Designing an antibody against a HicA family toxin

How can a protein grip a surface that mixes exposed backbone, greasy side chains and charges of both signs? The backbone needs hydrogen-bond partners, the nonpolar groups need cover, and buried charges need compensation for lost water. Such a site lies on a type II toxin-antitoxin HicA family toxin from an unclassified Idiomarina.

Target: MSAKQKKLDKLLERPKTMKFKDVVSVLESVGFKVYGGGNHGKAYHPEYDVVIILADPHPKKDCKKYFINQVVNLLEELGIKEISQ

Starting antibody Fv: VH: QVQLVQSGAEVKKPGSSVKVSCKASGGTFSDYSISWVRQAPGQGLEWMGGIFPGLDIRNYAQKFQGRVTITADESTSTAYMELSSLRSEDTAVYYCARGIGFVRISFDSPPEEDDIWGQGTTVTVSS VL: QSALTQPASVSASPGQSITISCTGTSSDVGRLLFVSWYQQHPGKAPKLLIFDDSNRPSGVSHRFSGSKSGNTASLTISGLQAEDEADYYCASKLRKSLFVFGTGTKVTVL

Structure prediction before any mutation:
């Protein structure tokens, strides 16, 4: 099992916290393209026209629980269980 | 607080084009999609296409591909829909609506409904 | 597009429950994604009743409920009231960046 697949599996378990960059890495591994750089960007999935607004949590680099839940709800709705390559 | 205000009614001849504007007030224009939906008299709702201005991404329903152009101007917070080669069957009310056509979630806020529609623009195509 | 089919009309007496189906026209449509439901009274813009398959916006009566399984979604109106007489549309995200409204259902309160 690849490191990318393990990270996706961890996210799908709905952890209490996960590093922002790790969530972004999982999104890229399942086909999202990430745009923008310095303040906040967007993750876009071209197959489904899904846009995630990625604000930069400057005080903490961990994602909030409700965001993790929203991302996992999204991935489950799309039926995404495996990395896309 | 967010409002979508559309341009006024238009009467057009077959073969011409129409361009409808949709000005957003309030909110952050670049973080939301704008879609165009039309409804012919006595008929159902029909999604024509949409734009996500912050990404400059446009998608069109297959039926309108080649005839519809959707654009946005972030400096004026205005989206536009242009429909060419008009026919009598294009007579309809044209709505802009926020949040339709794209799925949006946000890191900074919990999920919220997005149900903001313009007032509609009547386009009549007659000879 | 006619990728989502609804019954053309449904009628019932006040106080009864009705269910409006919204079905992909073929298995090639695949799963319905992020289903929403809209109510439209004559001469007005549509109003959102349900988003993300089953969520009610604030201010929408608990009499409205949505569900989804595979390529079929359902809107249930319980305790039917006269003001529920309107047109109802499902809408769904589909694969390949497609979005579509259903064919619409006229609800008549007898």
């Amino acid at each position: 099992m690849s490191a990318k697949q393990k990270k996706l599996d961890k996210l799908l378990e709905r952890p209490k916290t996960m590093k922002f960059k790790d969530v972004v890495s999982v999104l890229e591994s399942v086909g999202f393209k990430v745009y923008g750089g310095g303040n906040h960007g967007k993750a876009y999935h071209p197959e489904y026209d899904v846009v995630i607004i990625l604000a930069d949590p400057h005080p903490k680099k961990d994602c909030k629980k409700y965001f993790i839940n929203q991302v996992v709800n999204l991935l489950e709705e799309l039926g995404i269980k495996e990395i896309s390559q | 607080q967010v409002q979508l205000v559309q341009s006024g009614a238009e009467v057009k001849k077959p073969g011409s084009s129409v361009k409808v504007s949709c000005k957003a007030s309030g909110g952050t224009f670049s973080d939301y999609s704008i879609s165009w939906v039309r409804q012919a008299p006595g008929q159902g709702l029909e999604w024509m296409g949409g734009i996500f201005p912050g990404l400059d991404i446009r998608n069109y329903a297959q039926k309108f591909q080649g005839r519809v152009t959707i654009t946005a101007d972030e400096s004026t917070s205005t989206a536009y829909m242009e429909l060419s080669s008009l026919r009598s069957e294009d007579t309809a009310v044209y709505y802009c609506a926020r949040g339709i056509g794209f799925v949006r979630i946000s890191f900074d806020s919990p999920p919220e409904e997005d149900d903001i529609w313009g007032q509609g623009t009547t386009v009549t195509v007659s000879s | 597009q006619s990728a989502l089919t609804q019954p053309a009309s449904v009628s019932a007496s006040p106080g009864q429950s009705i269910t409006i189906s919204c079905t992909g026209t073929s298995s090639d449509v695949g799963r319905l994604l992020f289903v929403s439901w809209y109510q439209q009274h004559p001469g007005k813009a549509p109003k959102l009743l349900i988003f993300d398959d089953s969520n009610r916006p604030s201010g929408v009566s608990h009499r409205f409920s949505g569900s989804k399984s595979g390529n079929t979604a359902s809107l249930t109106i319980s305790g039917l009231q006269a003001e529920d007489e309107a047109d109802y549309y499902c809408a769904s995200k589909l694969r390949k960046s497609l979005f579509v409204f259903g064919t619409g259902t006229k609800v008549t309160v007898l």

H: and L: mark heavy- and light-chain residues, numbered sequentially along each chain; unprefixed residues belong to the target. Every structure and outcome here is a computational prediction rather than a laboratory measurement.

Initially, CDR-H3 pairs with the strand running from Asp49 to Ile53 and reaches the helix bearing Gln70. CDR-H2 covers the neighboring sheet, while the light chain meets Glu47, Tyr48 and Glu77. Each design is compared with its parent, the best design so far.

The first design changes H:Leu55 to Arg in CDR-H2, and H:Val103 to Ile and H:Ile105 to Val in CDR-H3. The leucine covers Tyr35, Lys42, Tyr44 and Val51; the other two pair with the strand while touching Val50 and Ile52, respectively. Carrying these substitutions, the antibody is predicted to be greatly impaired in binding. Arginine retains only Tyr35, and both CDR-H3 positions lose their backbone hydrogen bonds. Lost cover and disrupted pairing could each contribute.

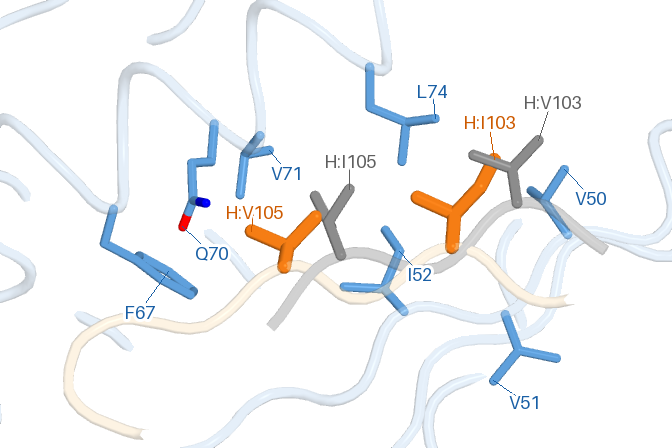
H:Ile105 to Val and H:Val103 to Ile near Val50, Ile52 and Gln70, with old side chains gray, new ones orange and target residues blue. Only one of the repeated predictions is pictured each time, with dashes for its possible hydrogen bonds; the text counts only contacts that most of the models share.

Next come H:Asp31 to Pro and L:Arg31 to Glu, each in its chain's first CDR. The aspartate forms a salt bridge with Lys42, and the arginine hydrogen-bonds to the Glu77 backbone. As far as predicted binding goes, the pair is detrimental. Proline touches Ile53 but loses the bridge, and glutamate makes no lasting contact. A carboxylate cannot donate arginine's hydrogen bond and may be repelled by Glu77.

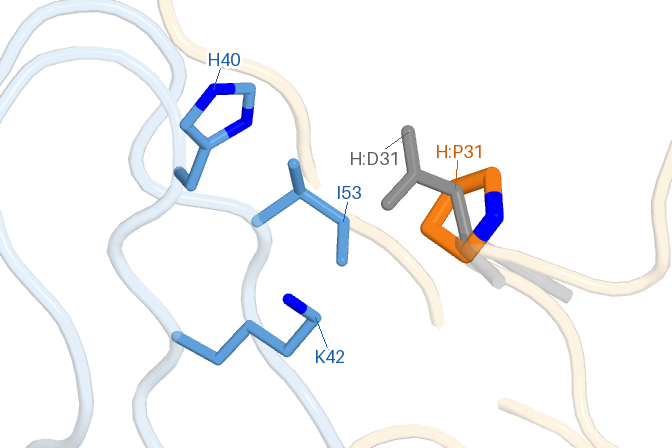
H:Asp31 to Pro beside His40, Lys42 and Ile53.

Another design combines H:Ile57 to Leu, H:Phe102 to Tyr and H:Ser109 to Lys. The first two rest against Tyr44, the phenylalanine also meets Asp49, and the serine backbone bonds to Tyr66 and Gln70. Given these changes, the variant is expected to roughly equal the parent. Leucine preserves its contact, but tyrosine only grazes Val51, lysine loosens from the helix, and several strand bonds disappear. The contacts do not explain why this costs so little.

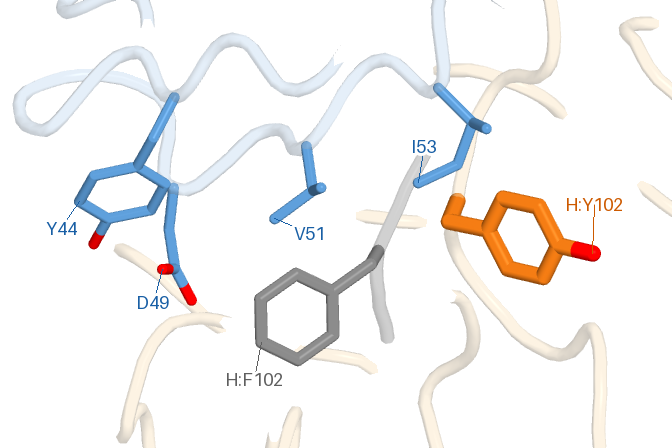
H:Phe102 to Tyr near Tyr44, Asp49 and Val51.

H:Leu55 to Ala shortens the side chain covering the sheet, while L:Lys96 to Leu alters a CDR-L3 residue paired through its backbone with Glu47. Binding drops in the model. Alanine reaches only Lys42, and the new leucine scarcely meets Glu47. As with arginine at H:55, the likely cost includes uncovering Tyr44 and Val51.

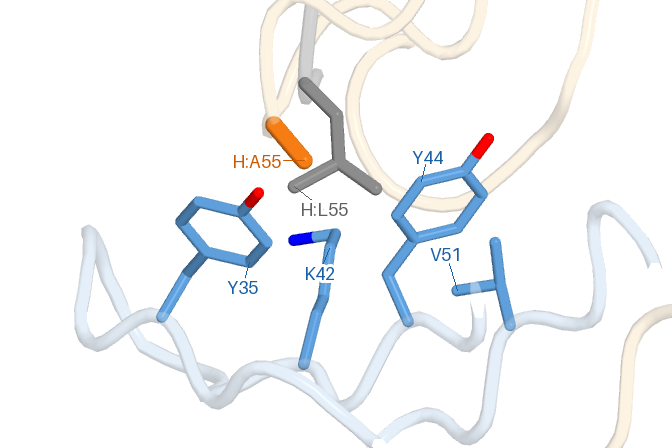
H:Leu55 to Ala with Tyr35, Lys42, Tyr44 and Val51.

H:Asn59 to Ser and H:Phe102 to Ala shrink two neighbors of Asp49, one hydrogen-bonded to it and the other lying against it and Tyr44. The predicted interaction suffers. Serine only brushes Asp49, alanine loses contact, and strand pairing thins. Both replacements may simply be too short, so the starting antibody remains the parent.

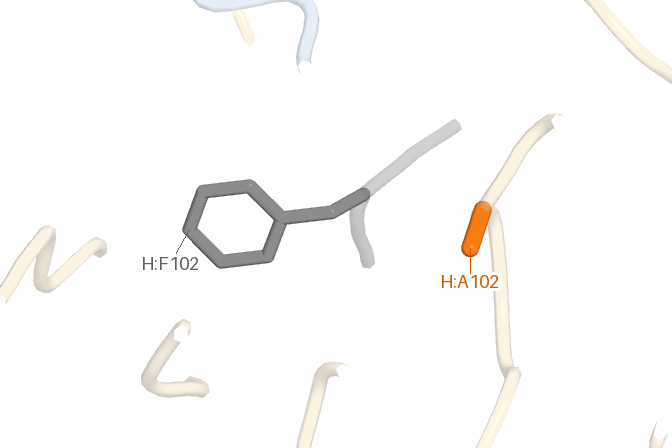
H:Phe102 to Ala, with the old binder laid onto the new pose and no target residue close enough to draw.

Now H:Phe107 changes to Asn and L:Leu98 to Arg. The phenylalanine sits among Phe20, Leu54, Ala55, Cys63 and Phe67, whereas the leucine has no stable contact. With both substitutions, the modelled binding improves, and this design becomes the parent. Asparagine gives up Phe20 and Cys63 but keeps the backbone bond to Ile53 and adds a side-chain bond to the Ala55 backbone. Arginine forms a salt bridge with Asp49. Either new polar interaction could account for the gain.

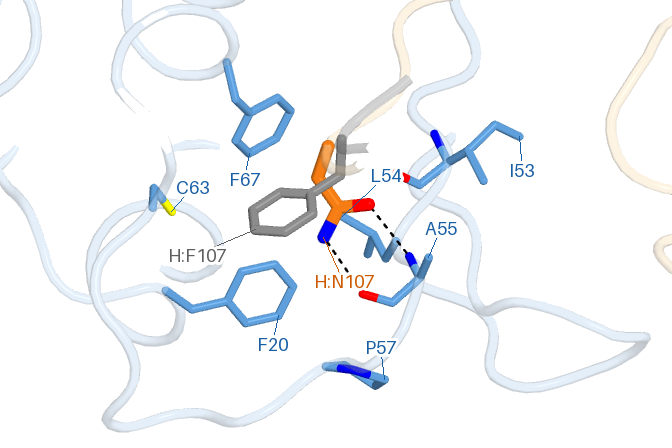
H:Phe107 to Asn among Phe20, Leu54, Ala55 and Phe67.

The following design makes H:Pro110 to Gly, L:Leu33 to Ala and L:Phe34 to Ile. Proline touches Tyr66, leucine touches Tyr48, and phenylalanine spans Leu74, Glu77 and Leu78. For predicted binding, the combination is harmful. Glycine and alanine make only glancing contacts, and isoleucine keeps just Glu77. The smaller residues probably expose the helix's leucines, and glycine may also slacken CDR-H3.

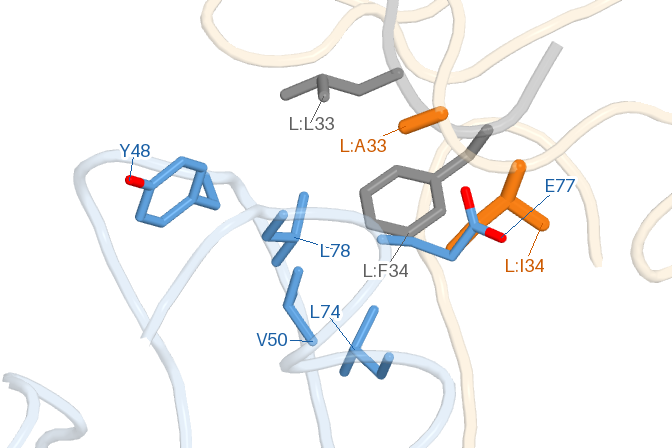
L:Phe34 to Ile and L:Leu33 to Ala near Tyr48, Leu74, Glu77 and Leu78.

H:Phe52 to Pro and H:Phe102 to Trp replace the rings lying on Lys42 and Val51, and on Tyr44 and Asp49, respectively. The variant is expected to fall short of the parent. Proline loses contact, while tryptophan hydrogen-bonds to Asp49 but leaves Tyr44, and H:Val103 loses its backbone bond to Asp49. The added bond apparently cannot repay these losses.

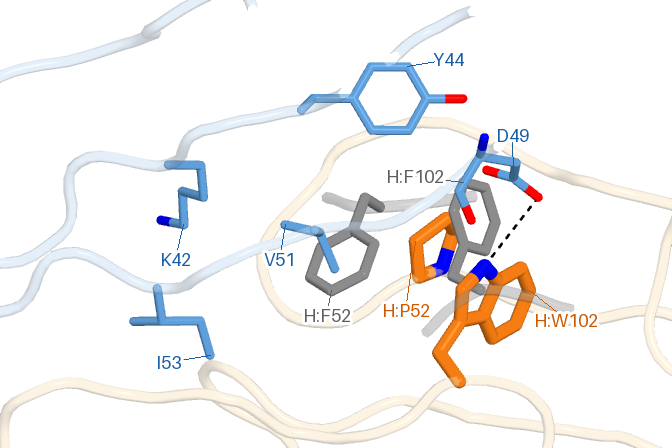
H:Phe102 to Trp and H:Phe52 to Pro near Lys42, Tyr44, Asp49 and Val51.

H:Gly101 to Lys and H:Arg104 to Tyr act within CDR-H3, where glycine skims Asp49 and arginine lies on Ile53. Computed binding falls sharply. Lysine gains a salt bridge to Asp49 and tyrosine contacts His40 and Ile53, but the pose shifts. H:Val103 now pairs with Ile53 and H:Ile105 with Ala55, so the loop has slipped along the strand. Attractive individual contacts seem a poor exchange for the original register.

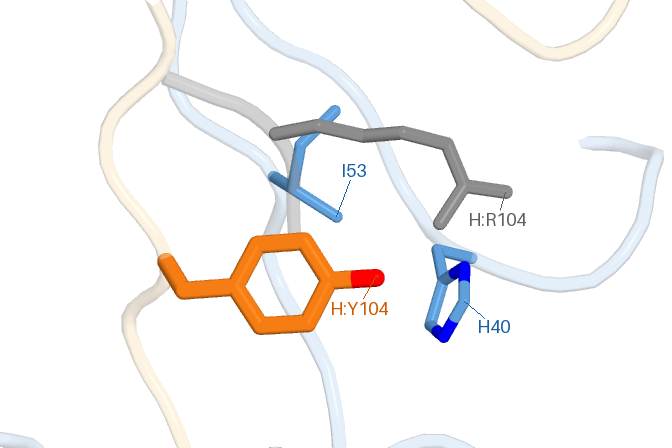
H:Arg104 to Tyr near His40 and Ile53, with the old binder laid onto the new pose.

H:Ile105 to Ala and L:Phe34 to Val trim two residues that share Leu74; the isoleucine also touches Ile52, Phe67 and Gln70. The interaction is predicted to weaken. Alanine loses Ile52, Leu74 and the backbone bond to Val51, while valine has no persistent contact. Together with the earlier replacements at these positions, this suggests that the surface between strand and helix needs bulky nonpolar partners.

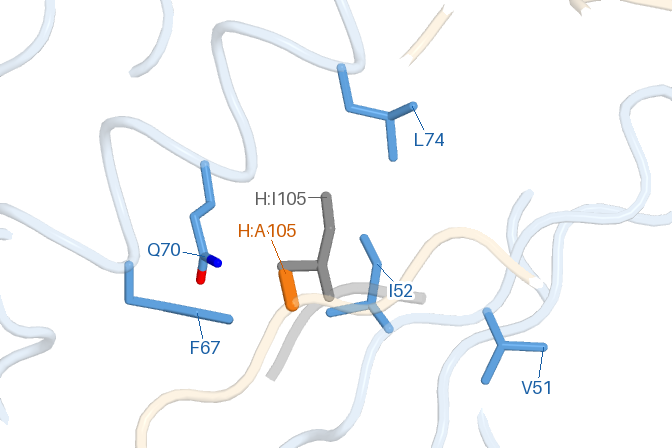
H:Ile105 to Ala with Val51, Ile52, Phe67, Gln70 and Leu74.

Three charges are removed by H:Asp31 to Asn, H:Arg104 to Val and L:Asp53 to Ser. H:Asp31 engages His40, Lys42 and Ile53, the arginine rests on Ile53, and L:Asp53, in CDR-L2, lies near Glu77. Carrying all three, the antibody has better predicted binding and becomes the parent. Asparagine keeps only Ile53, so the Lys42 bridge appears dispensable. Valine, a good strand former, covers both Val51 and Ile53, and serine presumably relieves repulsion from Glu77. Their separate contributions are unresolved.

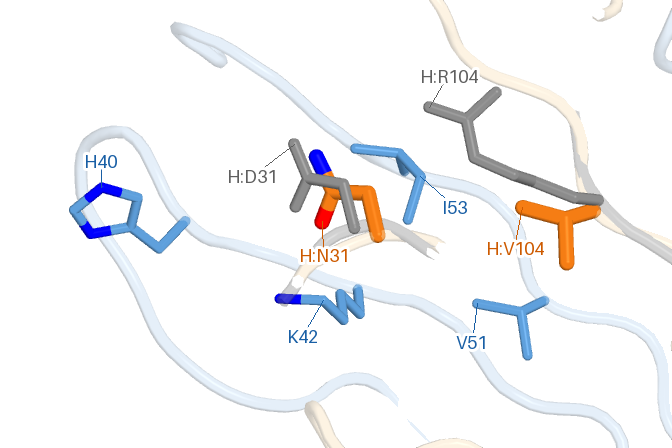
H:Asp31 to Asn and H:Arg104 to Val near His40, Lys42, Val51 and Ile53.

L:Leu33 to Pro and L:Lys93 to Arg change two residues touching Tyr48; the lysine also bonds to the Glu47 backbone. In terms of modelled binding, the pair is about neutral. Proline meets Glu77 instead, and arginine retains only a faint contact with Tyr48. These particular contacts seem expendable, but the parent stays.

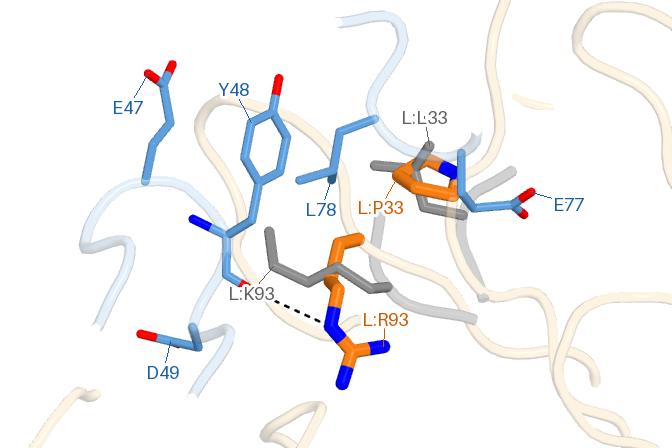
L:Leu33 to Pro and L:Lys93 to Arg near Glu47, Tyr48 and Glu77.

H:Ser30 to His and H:Phe52 to Tyr both border Lys42, which the serine grazes and the phenylalanine covers along with Val51. The variant is expected to bind about as well as the parent, and is not kept. Histidine adds a hydrogen bond to Lys42, perhaps too exposed to matter. Tyrosine, unlike proline, preserves the ring's contacts, suggesting that an aromatic face suits H:52.

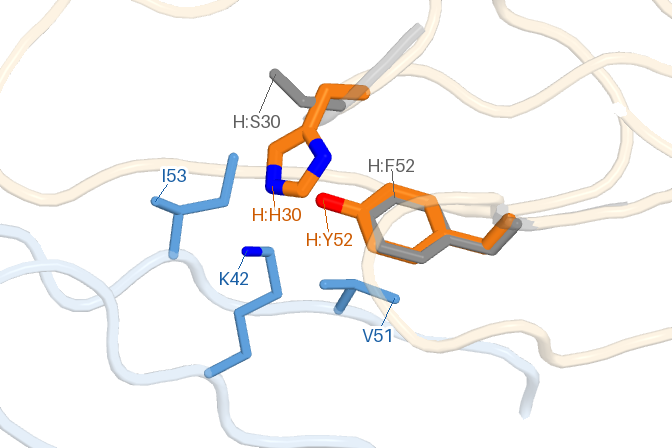
H:Phe52 to Tyr and H:Ser30 to His with Lys42, Val51 and Ile53.

H:Ser109 to Gln alters a residue now only brushing Tyr66, and L:Arg98 to Ser removes a salt-bridge partner of Asp49. Predicted binding holds roughly steady, leaving the parent in place. Glutamine bonds to Tyr66 through its backbone, serine makes no regular contact, and L:Lys96 and L:Ser97 gain bonds to Glu47 and Pro46. The bridge therefore looks replaceable, which hints that H:Asn107 mattered more in the earlier gain.

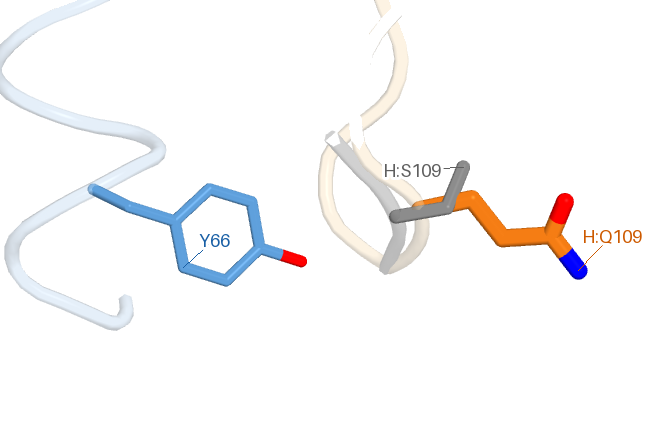
H:Ser109 to Gln beside Tyr66.

H:Phe102 to Val accompanies the reversal H:Asn107 to Phe. The outgoing ring touches Tyr44 and Asp49, and the asparagine bonds to the backbones of Ile53 and Ala55. The computed interaction suffers. Valine retains only Asp49, while the restored phenylalanine meets Pro57 and Phe67 without either hydrogen bond. This fits a preference for asparagine at H:107, although the valine may share the blame.

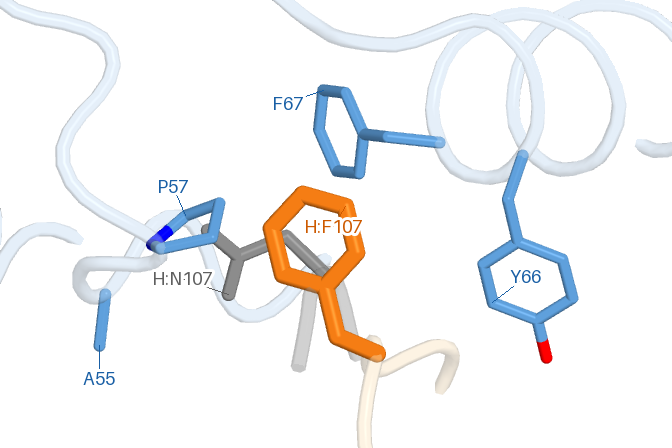
H:Asn107 to Phe near Ala55, Pro57 and Phe67, with the old binder laid onto the new pose.

H:Val103 to Lys and H:Glu113 to Tyr both fall in CDR-H3. Valine pairs with Asp49 and Val51 and touches Val50, whereas glutamate has no steady partner. With these substitutions, predicted binding improves, and both are retained. Lysine keeps the backbone bonds, unlike the earlier isoleucine, but loses Val50; tyrosine makes no stable contact. Elsewhere, L:Leu33 gains Leu78, L:Lys96 bonds to Glu47, and the L:Arg98 bridge disappears. Contacts do not clearly explain the gain, though a more positive loop may suit the nearby acidic residues.

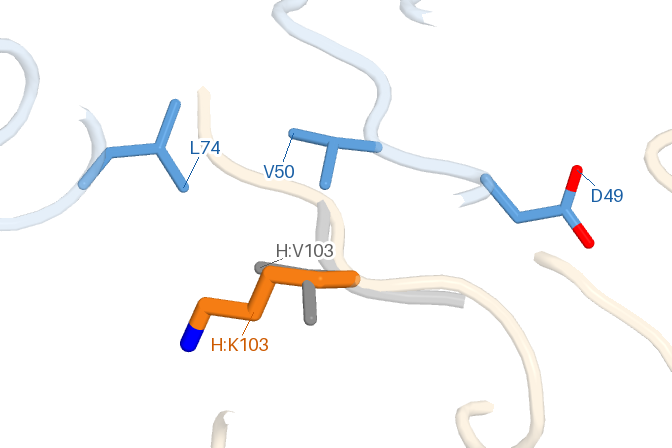
H:Val103 to Lys near Asp49, Val50 and Leu74.

This design is the best overall, predicted to bind far better than the start, with a confidently modelled interface. It carries H:Asn31, H:Lys103, H:Val104, H:Asn107, H:Tyr113, L:Ser53 and L:Arg98.

Final antibody: VH: QVQLVQSGAEVKKPGSSVKVSCKASGGTFSNYSISWVRQAPGQGLEWMGGIFPGLDIRNYAQKFQGRVTITADESTSTAYMELSSLRSEDTAVYYCARGIGFKVISNDSPPEYDDIWGQGTTVTVSS VL: QSALTQPASVSASPGQSITISCTGTSSDVGRLLFVSWYQQHPGKAPKLLIFDSSNRPSGVSHRFSGSKSGNTASLTISGLQAEDEADYYCASKLRKSRFVFGTGTKVTVL

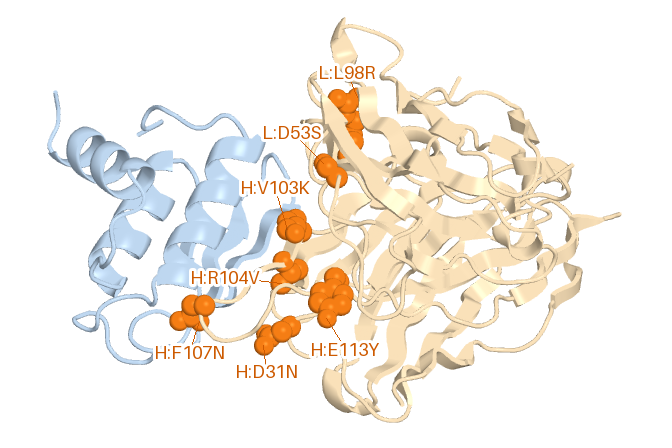
The final complex, with the target pale blue, the antibody pale orange and side chains that differ from the start as orange spheres.

The predictions favor a CDR-H3 that pairs in register with the target strand, using the backbones of H:103, H:105 and H:107 against Asp49, Val51 and Ile53. Along it, they favor a compact nonpolar residue at H:104, a full-sized isoleucine at H:105, and asparagine at H:107 to bond with the Ala55 backbone. H:103 accommodates lysine. Around this core, the preferred residues are aromatic at H:52 and H:102, leucine at H:55 over the sheet, and phenylalanine at L:34 over Leu74 and Leu78. Because most substitutions came in groups, these assignments remain inferences.

The models disfavor shrinking those nonpolar side chains, placing acidic residues near Glu77, and adding bulk that displaces the paired loop. Individual salt bridges to Lys42 or Asp49 appear to count for less than a well-aligned backbone and well-covered hydrophobic surface.